Client: The target is a DUF2384 domain-containing protein from Marinobacter.
Target sequence: MESNEGPAVPTDKAAVALKGFRHIMAQWGCLEAEQKQLLGLSQAEFDELTADKSAEMSGQVLERISYLMGIARALDTLYPSDDRAAERIRKPTTDQPFCGLSPLAFMLANPQDGPRLTRRYFDWKTQV
Starting binder: NKISKKELKELKKELKKFLKEEKKSSKDDFDSLDLKNMIYYFFKSNAKEGAYKLLKKLEKAIDEGKSVDDLIKILD

The two are predicted to dock like this:
Amino acid sequence: MESNEGPAVPTDKAAVALKGFRHIMAQWGCLEAEQKQLLGLSQAEFDELTADKSAEMSGQVLERISYLMGIARALDTLYPSDDRAAERIRKPTTDQPFCGLSPLAFMLANPQDGPRLTRRYFDWKTQV
Amino acid sequence: NKISKKELKELKKELKKFLKEEKKSSKDDFDSLDLKNMIYYFFKSNAKEGAYKLLKKLEKAIDEGKSVDDLIKILD
């Protein structure tokens, strides 16, 4: 067995994740610069990931996409339409962790922890 | 707007490969939530009638605590 300590995400899992990411980015109306920043990627890394269907996806990128999917799913639960959900991610929010930033702006300013903390917030908002 | 039989078969095949990869991963309850979200957005990106019926079936099975093997059986 060939051992690789830097785990690449299996191709079929990466393909599913990337489809979901592209859908969410279109739903939120995110610019390429914002999409790159949300995944914490350099321009070269982002271009390779999004332009090449066989490109490798790191576990870290998969994890960030997973957080974004959770956020997007929570917004779909809380709001009656895609337009309302997209408006909410951009709305300045006083609650922690946002402290006056919109959830999107917070994630863009905090790429390492922002997606995780934002997902936690919206998961809590959907709890019964 | 309706998914063709060929498109549905290909979508099921792709999703089965994904689920088999997930089965190999021994994960806790948090991974089940991520699984539901990944399946949801996989289907939402296809946005075709017929595919949403399959999505609802899978989501119900996940909510009922069905195994990954049970989800694969739904795709058969």
Nothing here has been measured in a lab: the structures are computed, and each effect is called from how a structure prediction model scores the interface. The first step is S45Y, on the binder's second helix. True or false: this mutation is predicted to strengthen binding to the target.

Consultant: False; the predicted binding gets weaker, and S45 stays. In the starting design, the small S45 only grazes target K19 and H23. The model gives no trustworthy placement for Y45, so its new contacts can't be read. One inference is that a bulky ring is hard to fit where a small serine sat.

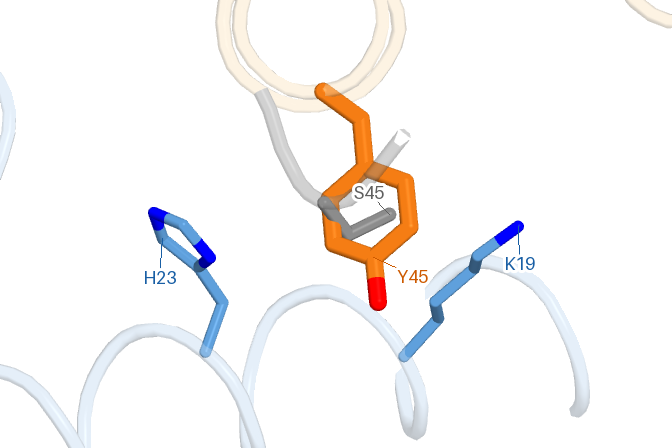
Close-up of S45Y, with the old side chain in gray, the new one in orange and target residues K19 and H23 in blue. Only one of the repeated predictions is pictured each time, with dashes for its possible hydrogen bonds; the description keeps to bonds found in a majority of the models.

Client: Next is E14K/F18R, two mutations on the binder's first helix. Is the pair deleterious to predicted binding?

Consultant: Yes, strongly deleterious by prediction, so both original residues remain. Before the change, E14 forms a salt bridge with target K19, while F18 packs against target K13 and V16. The variant has no reliable pose, but the chemistry suggests a reason: both mutations bring positive charge towards target lysines, which should repel it. The two were changed together, so the loss can't be assigned to either one.

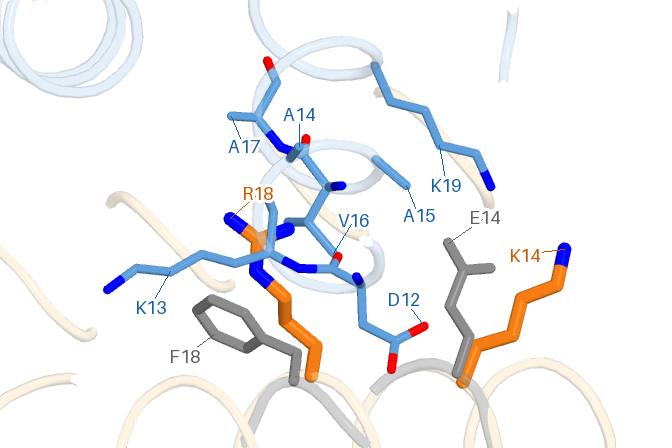
Close-up of E14K/F18R laid onto the earlier design's pose, with target residues D12, K13, A14, A15, V16, A17 and K19.

Client: Now E59L, on the third helix. Rate it: helps, hurts or neutral?

Consultant: Neutral, as predicted; the running best keeps E59. That glutamate forms a salt bridge with target R73, and L59 has no lasting contact with the target in its place. Since losing the charge pair costs almost nothing in the prediction, this salt bridge probably contributes little on its own.

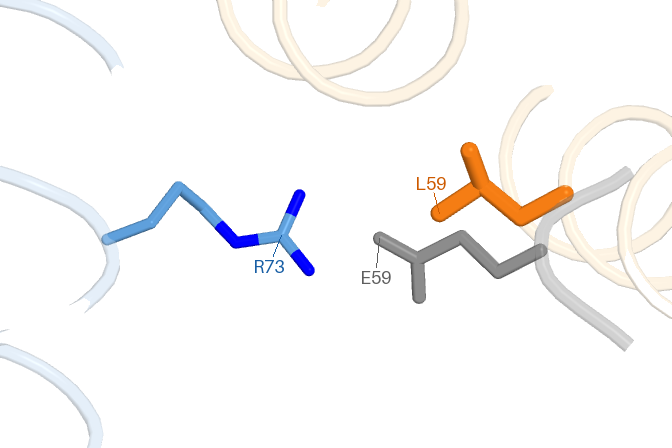
Close-up of E59L, with target residue R73.

Client: D28N is in the loop between the first two helices. With this mutation, would the binder be expected to hold the target more firmly?

Consultant: Yes, much more firmly by prediction, and N28 is carried forward. D28 has no steady contact with the target. In the new model, the backbone of N28 hydrogen-bonds to target K13, and the neighbouring binder residue K27 now rests against target P7. The loop therefore appears better engaged. But the new bond comes from the backbone, not the asparagine side chain, so the contacts don't fully explain why this swap helps so much.

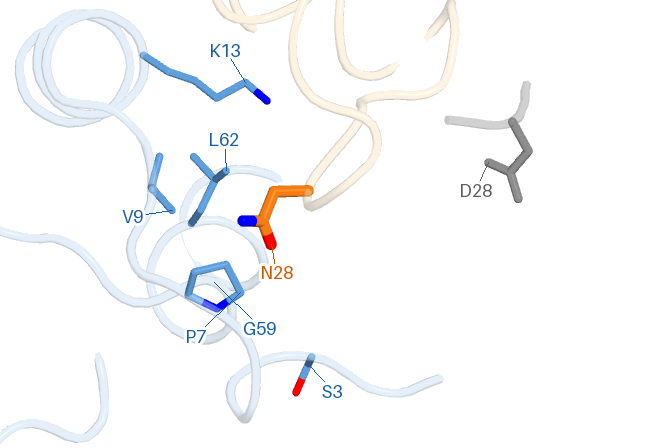
Close-up of D28N, with the old binder laid onto the new pose and target residues S3, P7, V9, K13, G59 and L62.

Client: The next mutation is M38H, in the second helix. Would one anticipate the variant to bind the target less well than the running best?

Consultant: No; better binding is predicted, and H38 joins N28 in the running best. M38 packs on target V16, A17 and M69. H38 keeps A17 and M69, gives up V16, and gains a hydrogen bond to target S66. The binder's D34 loses its own hydrogen bond to S66 in the process. A likely reason is that histidine can cover the greasy surface and also bond to the serine, a polar role methionine fills poorly.

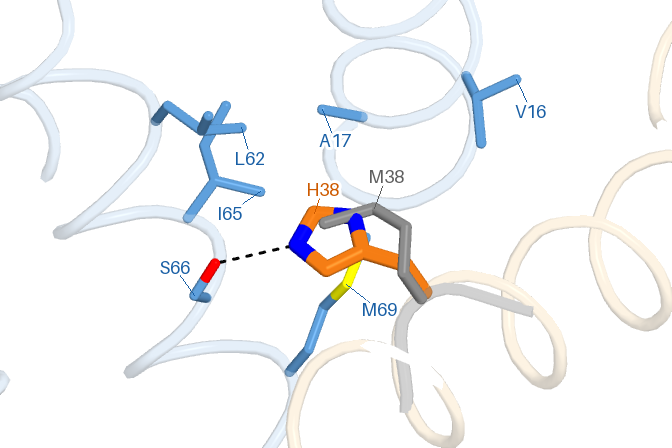
Close-up of M38H, with target residues V16, A17, L62, I65, S66 and M69.

Client: F18I returns to the first helix. Does it hurt or help the binder's predicted binding?

Consultant: It hurts, and badly, according to the prediction; F18 stays. The phenylalanine lies on target K13 and V16, and the model can't settle on a pose for the isoleucine version. Isoleucine is still greasy, so hydrophobic character alone seems not to be enough here. The aromatic ring may matter, perhaps because it can cover both the lysine and the valine.

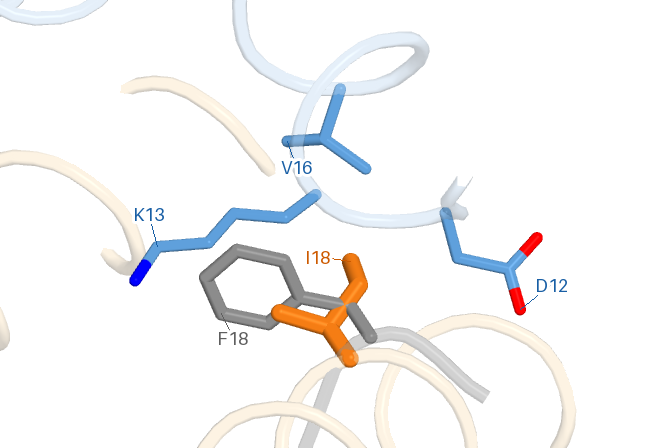
Close-up of F18I, with target residues D12, K13 and V16.

Client: The following step is N28V/E59D, one mutation in the loop and one in the third helix. True or false: together they strengthen predicted binding.

Consultant: False; the predicted binding gets weaker, and neither is kept. The contacts don't explain it. V28 still makes the backbone hydrogen bond to target K13 and even adds packing on target L62, while D59 preserves the salt bridge with target R73. The lesson is that a full set of contacts doesn't guarantee a favourable prediction. Nor can the loss be assigned to one of the two.

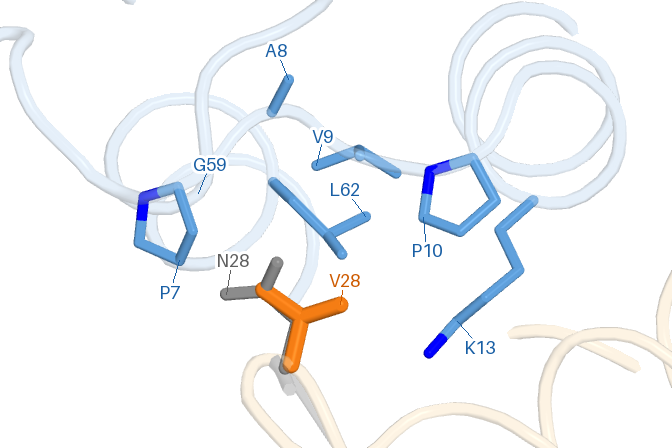
Close-up of N28V, with target residues P7, A8, V9, P10, K13, G59 and L62.

Client: N28F/S45W puts a large aromatic residue at each of two positions, in the loop and in the second helix. Is it deleterious to predicted binding?

Consultant: Yes, severely so in the prediction, and the running best is unchanged. It has N28's backbone bond to target K13 and S45 packed on target K19 and H23. Neither new residue is placed with confidence. Bulk is a plausible culprit, and at position 45 it fits the earlier loss with tyrosine, but this step doesn't separate the two mutations.

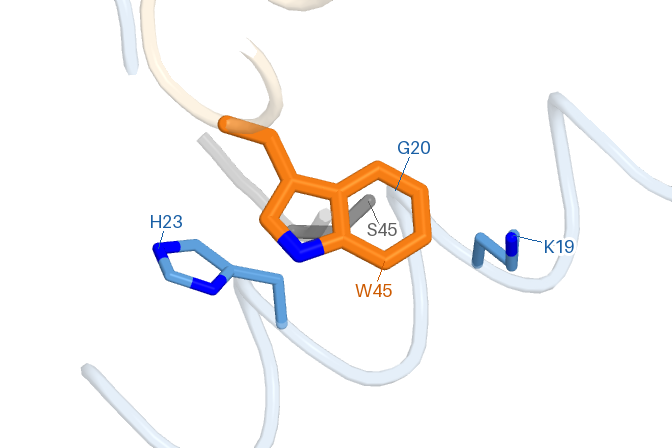
Close-up of S45W, with target residues K19, G20 and H23.

Client: Rate F30L, in the same loop: helps, hurts or neutral?

Consultant: Neutral, by prediction, so F30 is retained. F30 packs on target K13 and L62. L30 loses the lysine and touches L62 and S66 only lightly, while the binder's D34 picks up packing on S66. Leucine is also hydrophobic, which may be why the swap is tolerated.

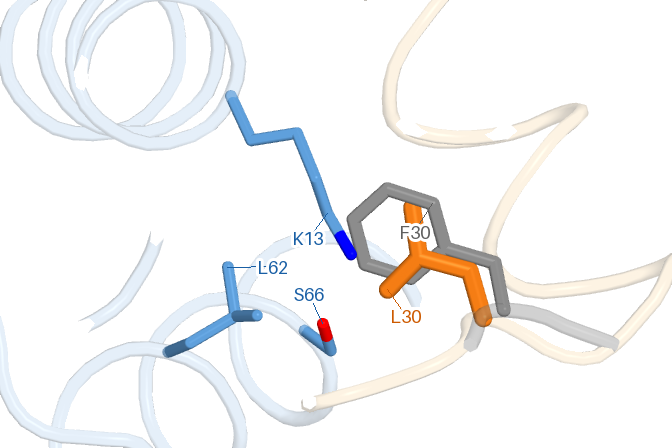
Close-up of F30L, with target residues K13, L62 and S66.

Client: What about F18D/D34S, on the first and second helices? Would the binder be predicted to hold on more firmly?

Consultant: No, far less firmly by prediction, and both mutations are dropped. F18 packs on target K13 and V16, and D34 forms a salt bridge with target R119. The variant's pose is too uncertain to read. The pair swaps a greasy ring for a charge and removes another charge facing an arginine, so either change could plausibly hurt. Position 18 has now fared badly with arginine, isoleucine and aspartate, though only isoleucine was tried alone.

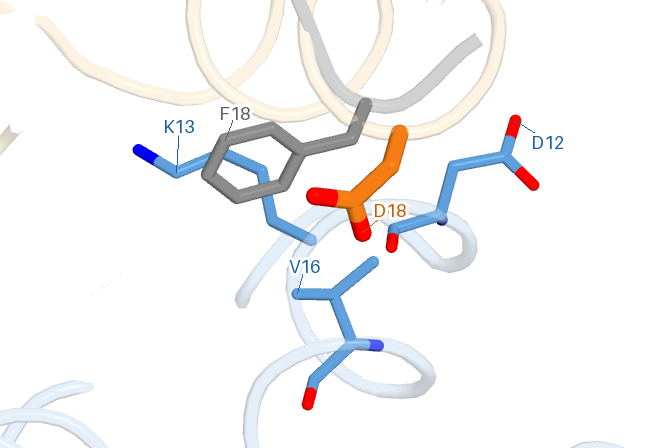
Close-up of F18D laid onto the earlier design's pose, with target residues D12, K13 and V16.

Client: E21S/S25D changes the first helix and the loop just after it. Would one predict this variant to bind the target less well than the running best?

Consultant: No; better binding is predicted, and both mutations are carried forward. E21 packs on target P10, D12 and K13, but its negative charge sits close to that of D12. S21 keeps D12 and K13, and its side chain hydrogen-bonds to the backbone of K13. S25 had no steady contact, whereas D25 packs on P10 and K13 and forms a salt bridge with K13. The binder's K44 also gains a salt bridge with target D76. The likely logic is charge: less repulsion at D12, more attraction at K13. How much each mutation contributes is unknown.

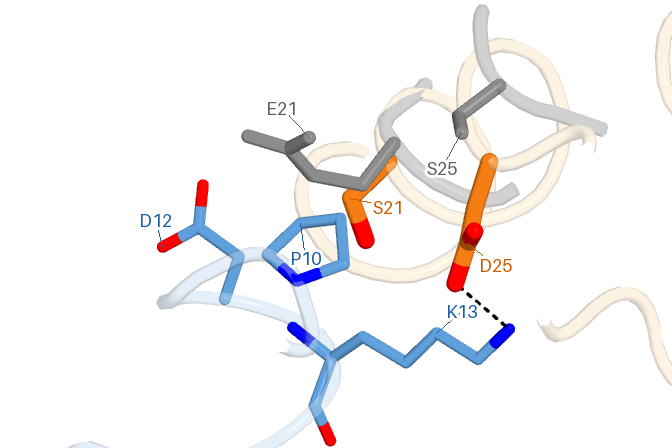
Close-up of E21S/S25D, with target residues P10, D12 and K13.

Client: L11I is on the first helix. Does it hurt or help predicted binding?

Consultant: Neither, as far as the prediction shows, so L11 stays. Neither leucine nor isoleucine has a steady contact with the target, and the two are similar in size and greasiness. Little change is what one would expect.

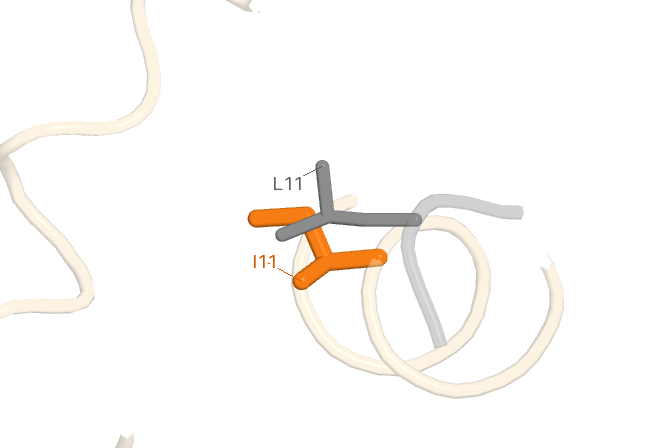
Close-up of L11I, with no target residue close enough to be drawn.

Client: Y41D, in the middle of the second helix. True or false: it strengthens predicted binding.

Consultant: False; predicted binding becomes far weaker, and Y41 remains. This tyrosine packs on target H23, I24, M69, A72 and R73, and hydrogen-bonds to target D76 and to the backbone of A72 and R73. The aspartate version has no dependable pose. Aspartate is too small to cover that surface, and it would bring a negative charge towards D76, so a loss makes sense.

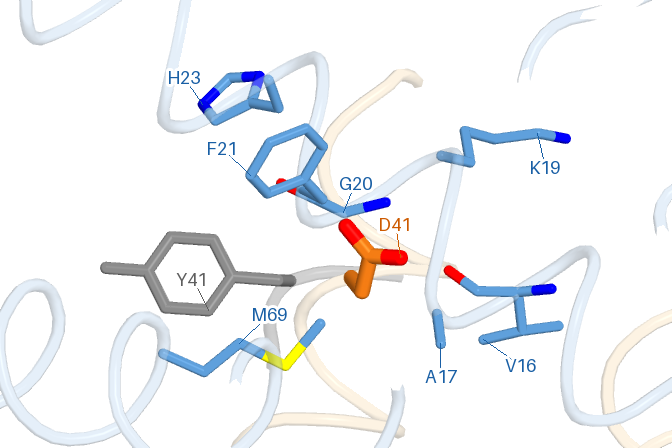
Close-up of Y41D laid onto the earlier design's pose, with target residues V16, A17, K19, G20, F21, H23 and M69.

Client: F30S revisits the loop phenylalanine. Is it deleterious to predicted binding?

Consultant: Yes, highly deleterious by prediction; F30 is kept. S30 has no steady contact, so the packing on target K13 and L62 is gone. Nearby, S21 loses its bond to the backbone of K13, D25 no longer packs on K13, and K27 leaves P7. Serine is small and polar, so the loop probably loses a greasy anchor that leucine could still partly supply.

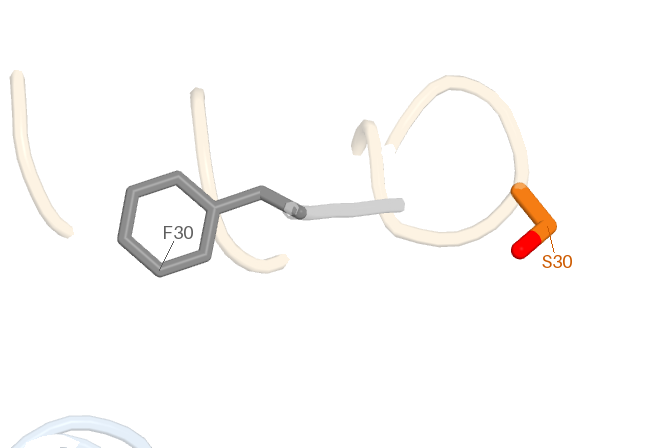
Close-up of F30S, with the old binder laid onto the new pose and no target residue close enough to be drawn.

Client: Rate D76N, at the binder's last residue: helps, hurts or neutral?

Consultant: Neutral in the prediction, and the binder's D76 stays. Neither version has a steady contact with the target, so removing the charge there has little to act on.

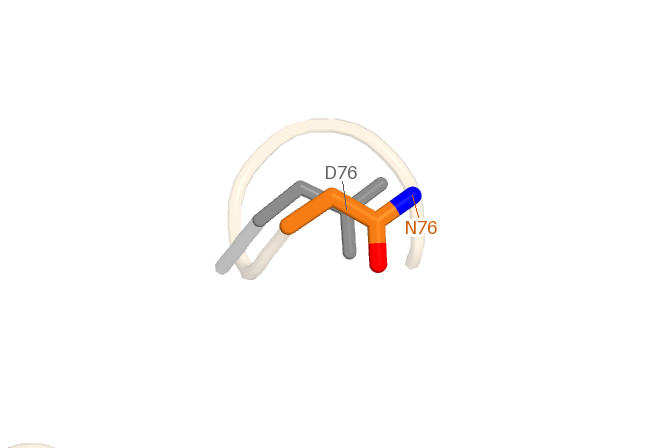
Close-up of D76N on the binder, with no target residue close enough to be drawn.

Client: L33F/Y41W changes two residues on the second helix. Would the binder be expected to hold on more firmly?

Consultant: No, about as firmly as before by prediction, so neither is adopted. F33 gains packing on target R119 and D123, where L33 barely reached R119. W41 still covers H23, I24, M69, A72 and R73, and adds packing on D76. It trades the tyrosine's hydrogen bonds for one to the backbone of M69, and the binder's N37 shifts from R73 to M69. Gains and losses may cancel, but the pair can't show which mutation does what.

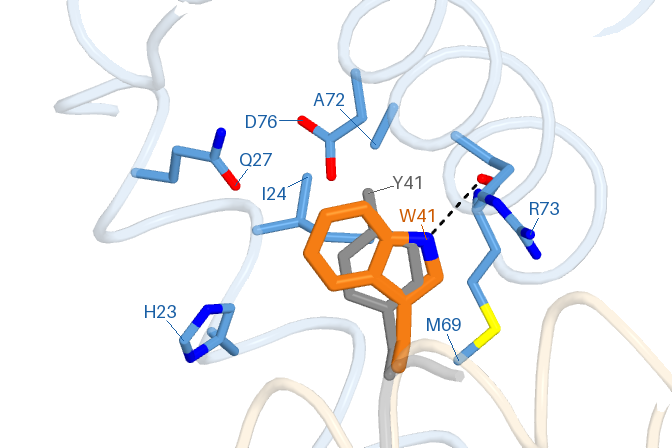
Close-up of Y41W, with target residues H23, I24, Q27, M69, A72, R73 and D76.

Client: Which design stands at the end?

Consultant: The one carrying D28N, M38H, E21S and S25D, predicted to bind far better than the starting design.
Final binder: NKISKKELKELKKELKKFLKSEKKDSKNDFDSLDLKNHIYYFFKSNAKEGAYKLLKKLEKAIDEGKSVDDLIKILD

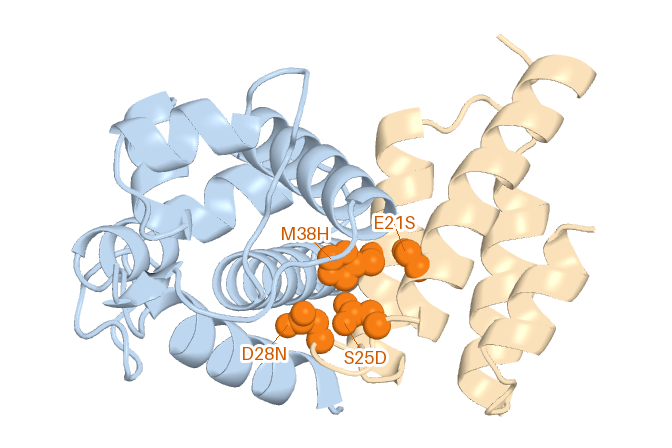
The whole final complex, target in pale blue and binder in pale orange, with the side chains that differ from the start as orange spheres.

Client: So what does this target want from a binder?

Consultant: The predictions favor an aromatic residue at 18, over target K13 and V16; every replacement tried there did very badly, though only isoleucine was tested alone. Position 41 also wants a large aromatic: tyrosine works, tryptophan held level alongside L33F, and aspartate failed. Position 30 needs a greasy side chain, with leucine tolerated and serine not.

Around those anchors, polar groups should match their partners. Histidine at 38 suits the spot beside A17, M69 and S66. Serine at 21 with aspartate at 25 suits D12 and K13, though only as a tested pair. Asparagine is the best residue tried at 28, for reasons the contacts leave open. Position 45 seems to prefer something small, since tyrosine did worse there and tryptophan failed in a pair.

What to avoid is positive charge facing K13 and K19, negative charge crowding D12 or D76, and small or charged residues in place of the aromatic anchors. The salt bridge from E59 to R73 looks dispensable, and changes at positions 11 and 76 of the binder, away from the target, offer little.